The target is a polymerase beta nucleotidyltransferase domain-containing protein from Eubacteriales, possibly just one domain of it.

Target sequence: MAMFKYKKVDHDVLSNIPGLIEKLSSDSEIAAIYLFGSYAEGKQNINSDIDLAILLVMEFPADRYLEKKLDLLALAVSELKTDEVDLVILNQAPVTLTYQVFCKGKLLWGKKEQKGWRVSFQASAYDRYFDFKPVEKIFHEGMIRRIREGRFGG

Starting minibinder: MKISRRRIRRKIRLFKEVEQQFESQGKPDFKDFEEFIESMEKFEKAMSSENEEAMKAALEKLVEWVESSDNDPYFKNLKKLLKLLLKMIENN

Co-folded model of the target and the binder:
């Protein structure tokens, strides 16, 4: 048995999510809360964690991201009564993870006054993600055009 | 029964984020900083090896070190992490 007690037996983590969201929604520094991973995709099992992604307000100071993450994770563990929680701060997340949250995740709550920032952040995330895809797309389209124009054989 | 490897790896990732913040802040001029770093490395190794007794011993040393330290803002996130880990241990 490991040093950290494991509390997954008969705990309905999903039933505690609304209470967590209610507490998080009172935090002026949070712009939006997303669910991602297996629970968002409907592929969860008894051993699955809850994957949460938090978008903080645009003006949130970057040197406080880790402090905020730890505070929010502690709250989530307490409210969900499990340490089977993974929490990421979208403002600093890698581009591939951010894209996955928006494509396969679910918005659990968004602050009304922060909708403009949230939409802008999402659009920027898609732009950054597809910056690494244009080379493959351009190469593929160029090849198809050459085939259709009959440029084989020289 | 062992803890799932995924649960342990989440804790290791969180610990490494705190460790990376120390590196980005530069070395503090602190009497026992090398001993502190050694203790953190032992805890990280114990977590990776899933050795429950080594994990407990290393965590107890880190808690003892933090309790003996000044309230230096440099260690703010480490204190938060250690409190979180202790809360996860207490299952009452």
């Amino acid at each position: 048995m490991a040093m950290f007690k494991y509390k997954k037996v008969d705990h309905d983590v999903l039933s505690n999510i609304p209470g967590l969201i209610e507490k998080l929604s009172s935090d002026s520094e949070i712009a939006a809360i997303y669910l991602f991973g297996s629970y968002a995709e409907g592929k969860q099992n008894i051993n699955s964690d809850i994957d949460l992604a938090i978008l903080l307000v645009m003006e949130f100071p970057a040197d406080r991201y880790l402090e905020k993450k730890l505070d929010l994770l502690a709250l989530a563990v307490s409210e969900l009564k499990t340490d089977e929680v993974d929490l990421v701060i979208l403002n600093q997340a890698p581009v591939t993870l951010t894209y996955q949250v928006f494509c396969k995740g679910k918005l659990l709550w968004g602050k009304k006054e922060q909708k403009g920032w949230r939409v802008s952040f999402q659009a920027s995330a898609y732009d950054r993600y597809f910056d690494f895809k244009p080379v493959e797309k351009i190469f593929h389209e160029g090849m198809i055009r050459r085939i259709r124009e009959g440029r084989f054989g020289g | 029964m062992k803890i799932s490897r995924r649960r342990i790896r989440r804790k290791i990732r969180l610990f490494k984020e705190v460790e990376q913040q120390f590196e980005s802040q530069g070395k503090p001029d602190f009497k026992d900083f090398e001993e502190f770093i050694e203790s953190m490395e032992k805890f990280e190794k114990a977590m990776s090896s899933e050795n429950e007794e080594a994990m407990k011993a290393a965590l107890e040393k880190l808690v003892e070190w933090v309790e003996s330290s000044d309230n230096d803002p440099y260690f703010k996130n480490l204190k938060k992490l250690l409190k979180l880990l202790l809360k996860m241990i207490e299952n009452n």

All structures and binding outcomes here are computed, and none has been checked by experiment.

The first mutant carries I3L, R6M and R7A. Its predicted binding is worse than that of the template, the best design so far and for now the starting sequence. In the template, binder Ile3 grazes target Phe4. On helix 1, binder Arg6 pairs with target Asp49 and hydrogen-bonds to the Asn47 backbone, while binder Arg7 lies against target Tyr6 and pairs with Asp83. The mutant cannot be placed reliably, perhaps because it takes two positive charges away from an acidic surface.

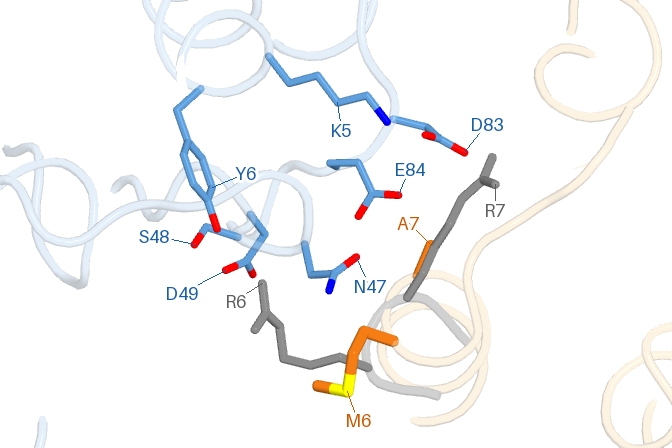
R7A and R6M near target Tyr6, Asn47, Asp49 and Asp83, with old side chains gray, new ones orange and target residues blue. In every panel, a dashed line is a polar contact in that particular model; the text goes by what most predictions agree on, which may be fewer bonds.

For the E17P, L84A mutant, predicted binding strength shrinks sharply. Binder Glu17 forms a salt bridge with target Lys69, and Leu84, on binder helix 4, covers target Leu73 and Ala74. Proline probably disrupts helix 1, and alanine offers less hydrophobic surface. No dependable pose emerges to separate these effects.

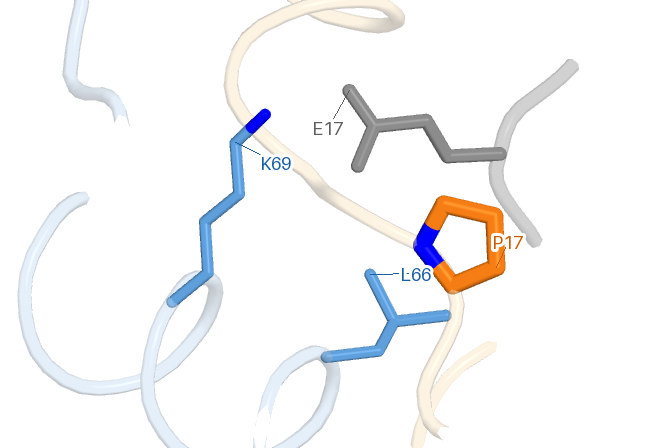
E17P, overlaid on the template's pose, beside target Leu66 and Lys69.

With R7A, E53D and I89L, the modelled interface binds worse, and its geometry is uncertain. Binder Glu53 has no lasting hold on the target, whereas Ile89 rests on target Phe4. Alanine at binder position 7 again cannot pair with target Asp83, but the accompanying swaps prevent blaming it alone.

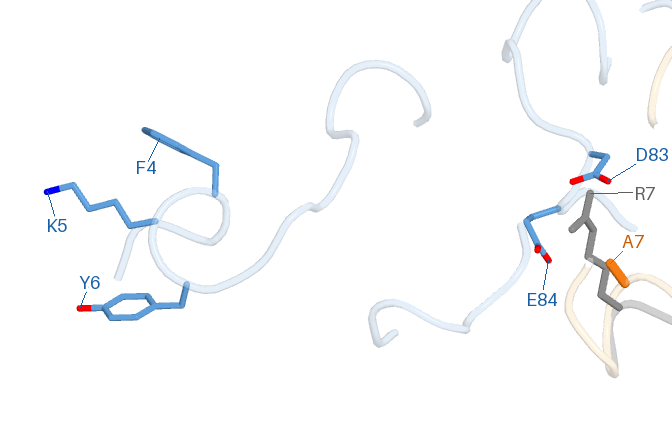
R7A near target Tyr6, Asp83 and Glu84.

If R13H with K80Y is tested, it should come out far behind the template. Binder Arg13 pairs with target Asp86, while binder Lys80 lays its chain along target Leu70 and ends at Asp71. Mostly neutral histidine and uncharged tyrosine are poor substitutes in salt bridges, which may explain why no convincing complex forms.

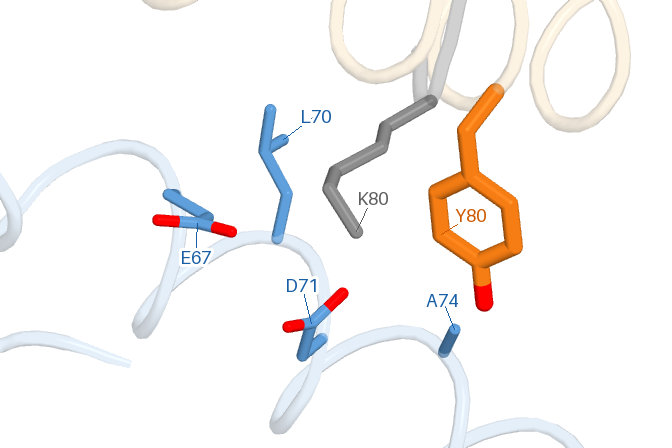
K80Y, superimposed on the template's pose, near target Glu67, Leu70 and Asp71.

After L14F, K76I and N91Q, the binder is expected to show a large loss in affinity. Binder Leu14 sits against target Leu70, Lys76 pairs with target Glu67, and Asn91 brushes target Lys5. The mutant's placement is unresolved. Phenylalanine may crowd the hydrophobic contact, and isoleucine cannot replace the charge.

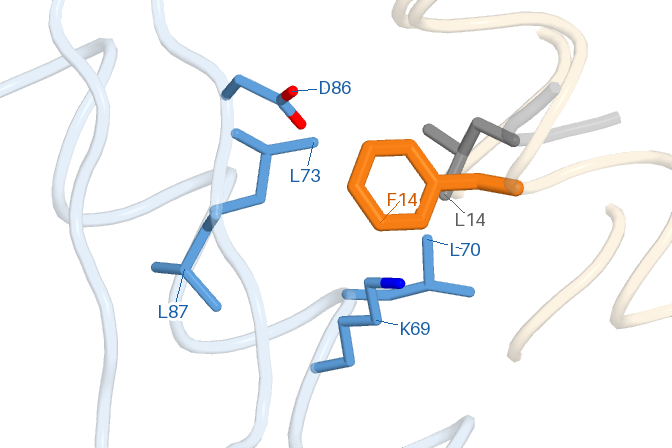
L14F among target Lys69, Leu70 and Leu73.

Predicted binding after V18S, Q21N and K80P is far worse than the template's, with no trustworthy pose. Binder Val18 and Gln21 both lean on target Leu66, and their replacements offer it less nonpolar surface. Proline gives up the salt bridge to target Asp71 and probably distorts binder helix 4.

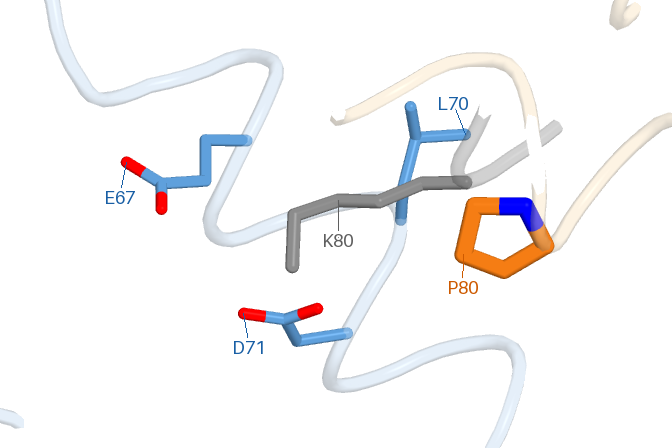
K80P, laid onto the template's pose, near target Leu70 and Asp71.

For the R7V, Q21H, K76I mutant, computed binding strength falls steeply. The swaps remove the binder charges facing target Asp83 and Glu67 and put a ring beside target Leu66. The complex is too uncertain to show which matters, though both mutants containing K76I fare badly.

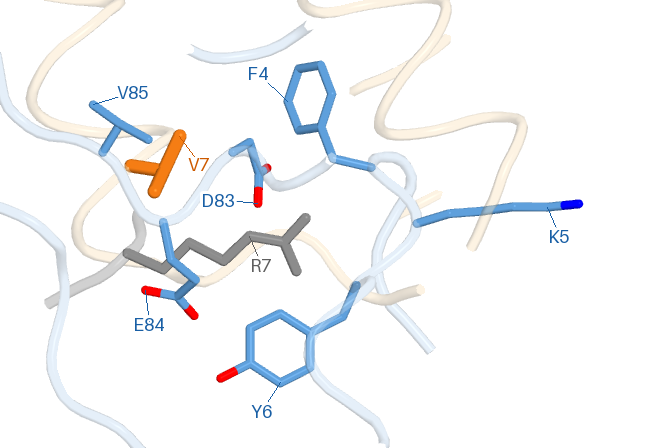
R7V, overlaid on the template's pose, near target Tyr6, Asp83 and Glu84.

With E52K, K80R and N92D, the interface is predicted to bind worse. Binder Glu52, on helix 3, touches target Ala2 and Met3, and the terminal Asn92 skims target Lys7. Arginine preserves the binder charge facing target Asp71, yet the mutant finds no reliable pose. Its bulkier tip or either of the other charge changes could be responsible.

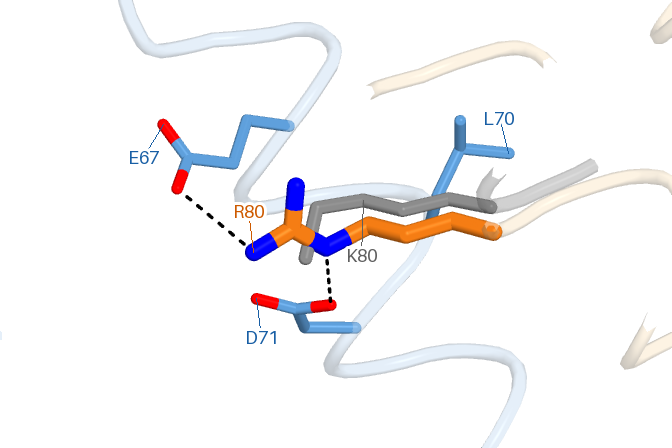
K80R near target Glu67, Leu70 and Asp71.

The K2N, K87N mutant should come out far ahead of the template in predicted binding. Binder position 2 makes no persistent contact before or after. On helix 4, Lys87 has none either, but Asn87 gains a backbone hydrogen bond to target Lys5. Dropping a positive charge near this lysine-rich loop may allow a closer approach, although neither swap is tested alone. This mutant becomes the template.

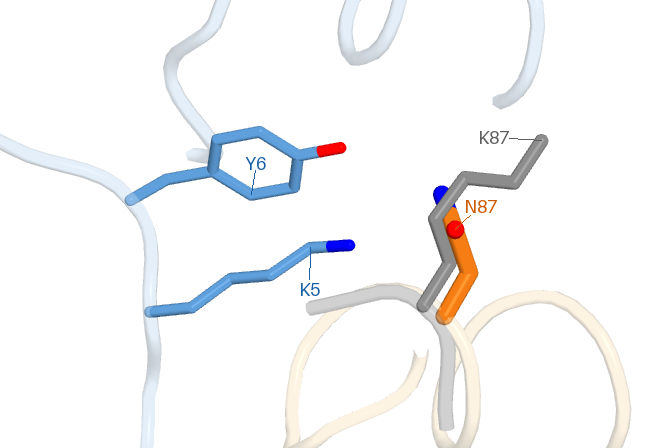
K87N beside target Lys5 and Tyr6.

After K11R, N87V and I89L, predicted affinity suffers a large loss. Binder Lys11 touches target Phe4 and forms a salt bridge with Asp83, whereas Arg11 hydrogen-bonds to the Asp83 backbone instead. Binder Val87 loses the bond to target Lys5, Leu89 leaves target Met3 and Phe4, and Glu52 lets go of target Ala2. A looser grip on the target's N-terminal segment is a plausible cause.

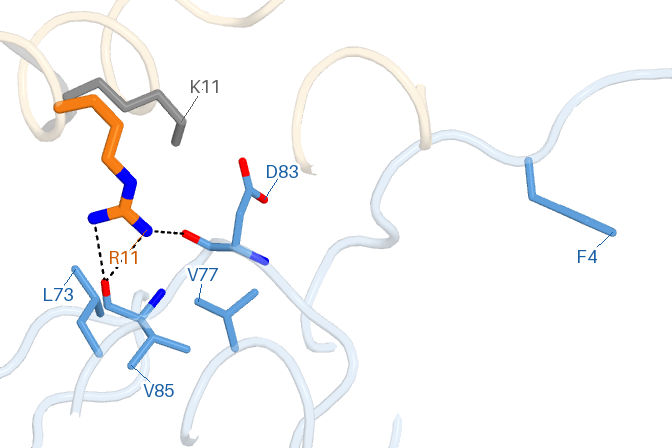
K11R near target Phe4, Leu73 and Asp83.

Modelled binding after R7V, K11R and F75I is better than that of the template. Binder Arg7 pairs with target Asp83 and Glu84 and bonds to the Tyr6 backbone; the compact Val7 simply nestles against the two acidic residues. Binder Arg11 again trades the lysine's salt bridge for a bond to the target's Asp83 backbone, and position 75 stays out of contact.

The pose also shifts. Binder Ser4 gains a hydrogen bond to target Glu84, Arg10 exchanges target Glu84 for Asp86, and Asn91 bonds backbone to backbone with target Tyr6. Binder Glu52 and Ile89 release target Ala2 and Phe4. R7V and K11R each appeared in a losing mutant, so the benefit seems to depend on context, perhaps on this new seating. All three swaps enter the template.

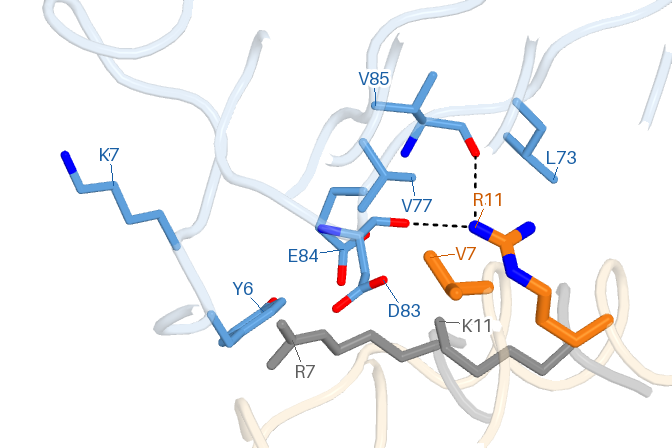
R7V and K11R near target Tyr6, Leu73, Asp83 and Glu84.

For the R6K, R10A, N92L mutant, expected binding strength drops greatly, and no clear pose remains. Lysine keeps the binder charge facing target Asp49, but alanine strips away Arg10's salt bridges to target Asp49, Asp51 and Asp86. Leucine also lacks the amide of binder Asn92, which hydrogen-bonds to target Asp83 and the Tyr6 backbone. Either polar loss could be costly.

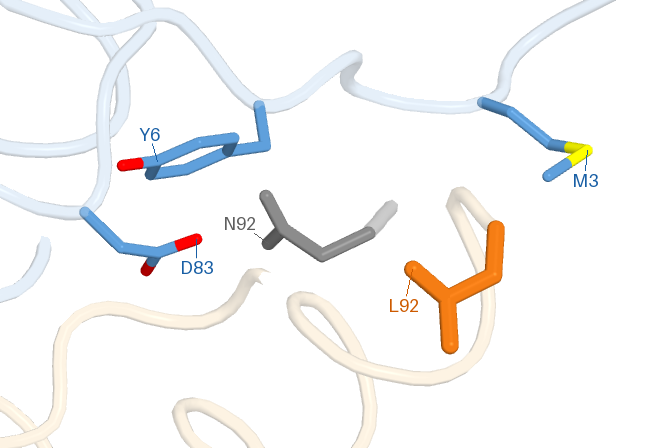
N92L, superimposed on the template's pose, near target Tyr6 and Asp83.

With V18Q and L84V, the computed interface binds far worse. Binder Val18 only grazes target Leu66 in this template, while Leu84 covers target Leu73 and Ala74. Valine may be too short for that patch, and glutamine brings a polar group toward a hydrophobic one, but the mutant's position is too doubtful to confirm either idea.

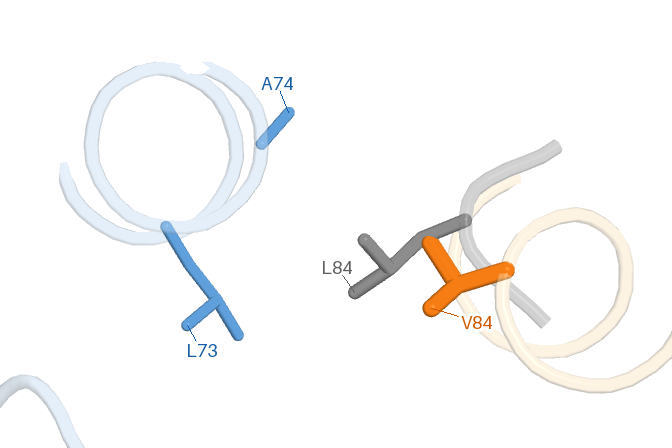
L84V, laid onto the template's pose, beside target Leu73 and Ala74.

If V7A with L84M is tested, it is predicted to finish well behind the template. Binder Ala7 keeps contact with target Asp83 but not Glu84, and Met84 moves from target Leu73 to Leu70 while keeping Ala74. Binder Arg10 loses its bridge to target Asp86, Lys80 leaves target Leu70, and Asn91 loses its backbone bond to target Tyr6. These scattered losses suggest a looser fit overall.

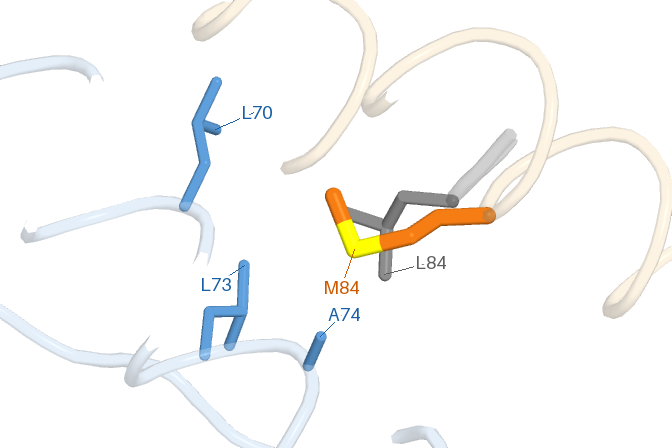
L84M near target Leu70, Leu73 and Ala74.

After S4G and E17R, the binder shows a major loss in predicted affinity and cannot be placed with confidence. Binder Ser4 holds target Glu84 through both backbone and side chain, and glycine has no hydroxyl to offer. Binder Glu17 rests on target Leu66 and pairs with Lys69, so arginine probably turns attraction into repulsion.

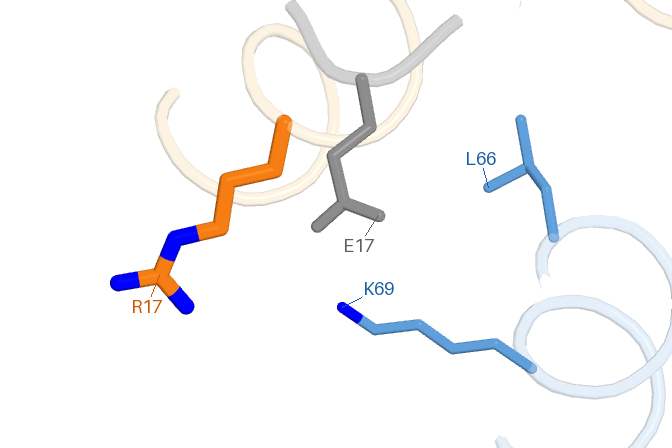
E17R, overlaid on the template's pose, beside target Leu66 and Lys69.

Predicted binding after D70G and L84I is better than the template's. Binder position 70 lies in a loop and has no regular target contact either way. Binder Ile84 meets target Leu70 and Ala74, where leucine met Leu73 and Ala74. Methionine had the same partners in a losing mutant, so contacts alone do not explain the gain. Isoleucine's shape may fit better, or glycine may ease the loop. Both swaps join the template.

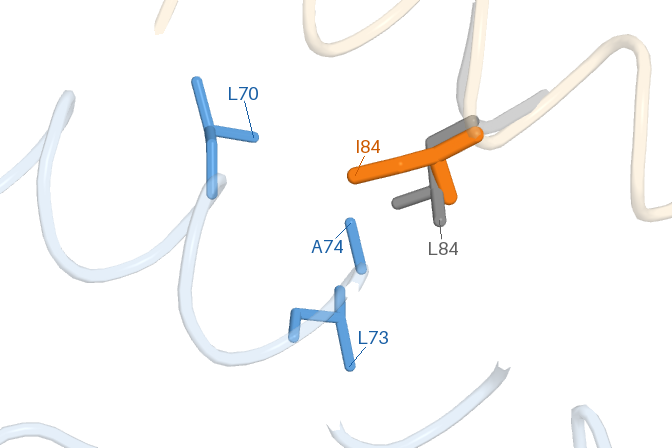
L84I near target Leu70, Leu73 and Ala74.

For the R10N, Q21N, N92A mutant, modelled binding strength declines. Binder Asn10 only brushes target Asp49 and Asp86, where arginine formed salt bridges with these and Asp51. Binder Asn21 still touches target Leu66, but Ala92 loses the hydrogen bond to target Asp83. The lost polar contacts are the likeliest cause.

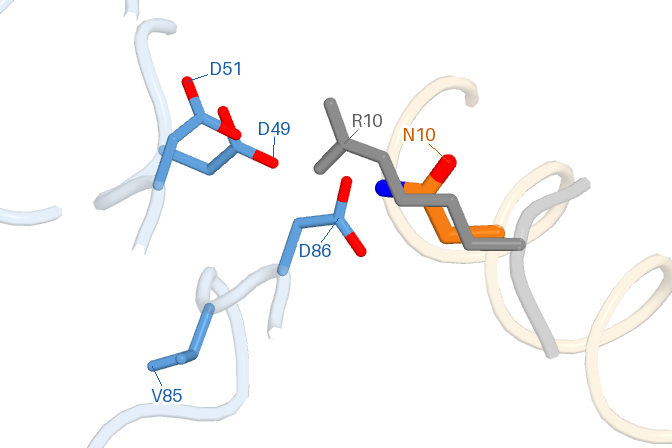
R10N facing target Asp49, Asp51 and Asp86.

With R5K, L81A and E90D, the interface is expected to bind far worse. Binder position 5 stays out of contact, and Asp90 gains only a glancing touch on target Lys5. Binder Ala81 retains little of leucine's contact with target Leu70. The pose shifts: binder Lys80 gains a bridge to target Glu67 and Ile84 reaches target Leu73, but Ser4 loses its backbone bond to target Glu84 and Asn92 its bond to target Asp83. Leu81 may help seat helix 4, though its swap is not isolated.

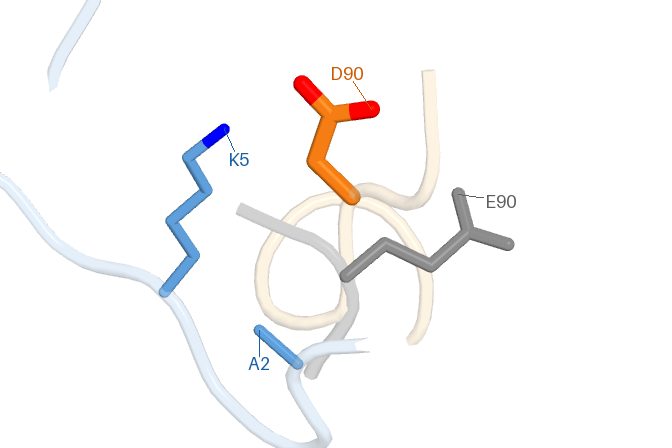
E90D near target Ala2 and Lys5.

The best design overall is the last template, carrying K2N, R7V, K11R, D70G, F75I, L84I and K87N. It has a confidently modelled interface and is predicted to bind far better than the start.

Final sequence: MNISRRVIRRRIRLFKEVEQQFESQGKPDFKDFEEFIESMEKFEKAMSSENEEAMKAALEKLVEWVESSGNDPYIKNLKKLLKILLNMIENN

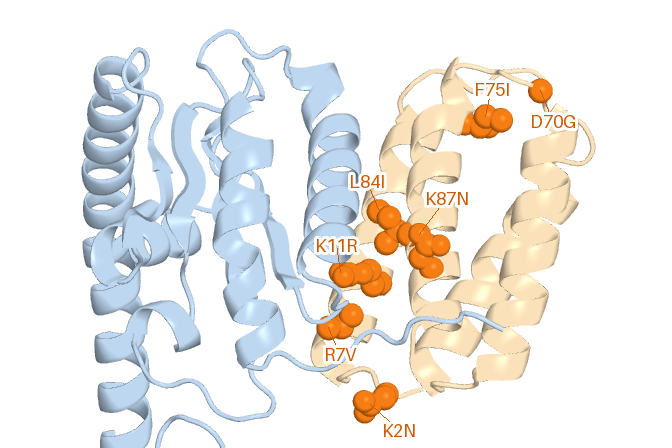
The final complex, with the target pale blue, the binder pale orange and side chains that differ from the start as orange spheres.

The predictions favor a binder whose helices 1 and 4 cover the hydrophobic face around target Leu66, Leu70, Leu73 and Ala74. Aliphatic side chains at binder positions 14, 18, 81 and 84 supply that cover, helped by Gln21 and Asn77. Around it, they favor matched charges: binder Arg10 for target Asp49, Asp51 and Asp86, Glu17 for target Lys69, and Lys76 and Lys80 for target Glu67 and Asp71.

At the target's loops, shape and hydrogen bonds appear to matter more than maximal charge. Binder Val7 fits against target Asp83 and Glu84, while Arg6 and Arg11 bond to the target backbone at Asn47 and Asp83. Small polar residues anchor the binder's ends, with Ser4 on target Glu84, Asn91 on target Tyr6 and Asn92 on target Asp83. Binder Asn87 arrives with the large predicted gain, although its bond to target Lys5 is not evident in the final model.

The predictions disfavor prolines in the binding helices, smaller residues at binder positions 81 and 84, and removing or reversing the charges at 10, 17, 76 and 80. Because every mutant combines swaps, these preferences are inferences from combinations.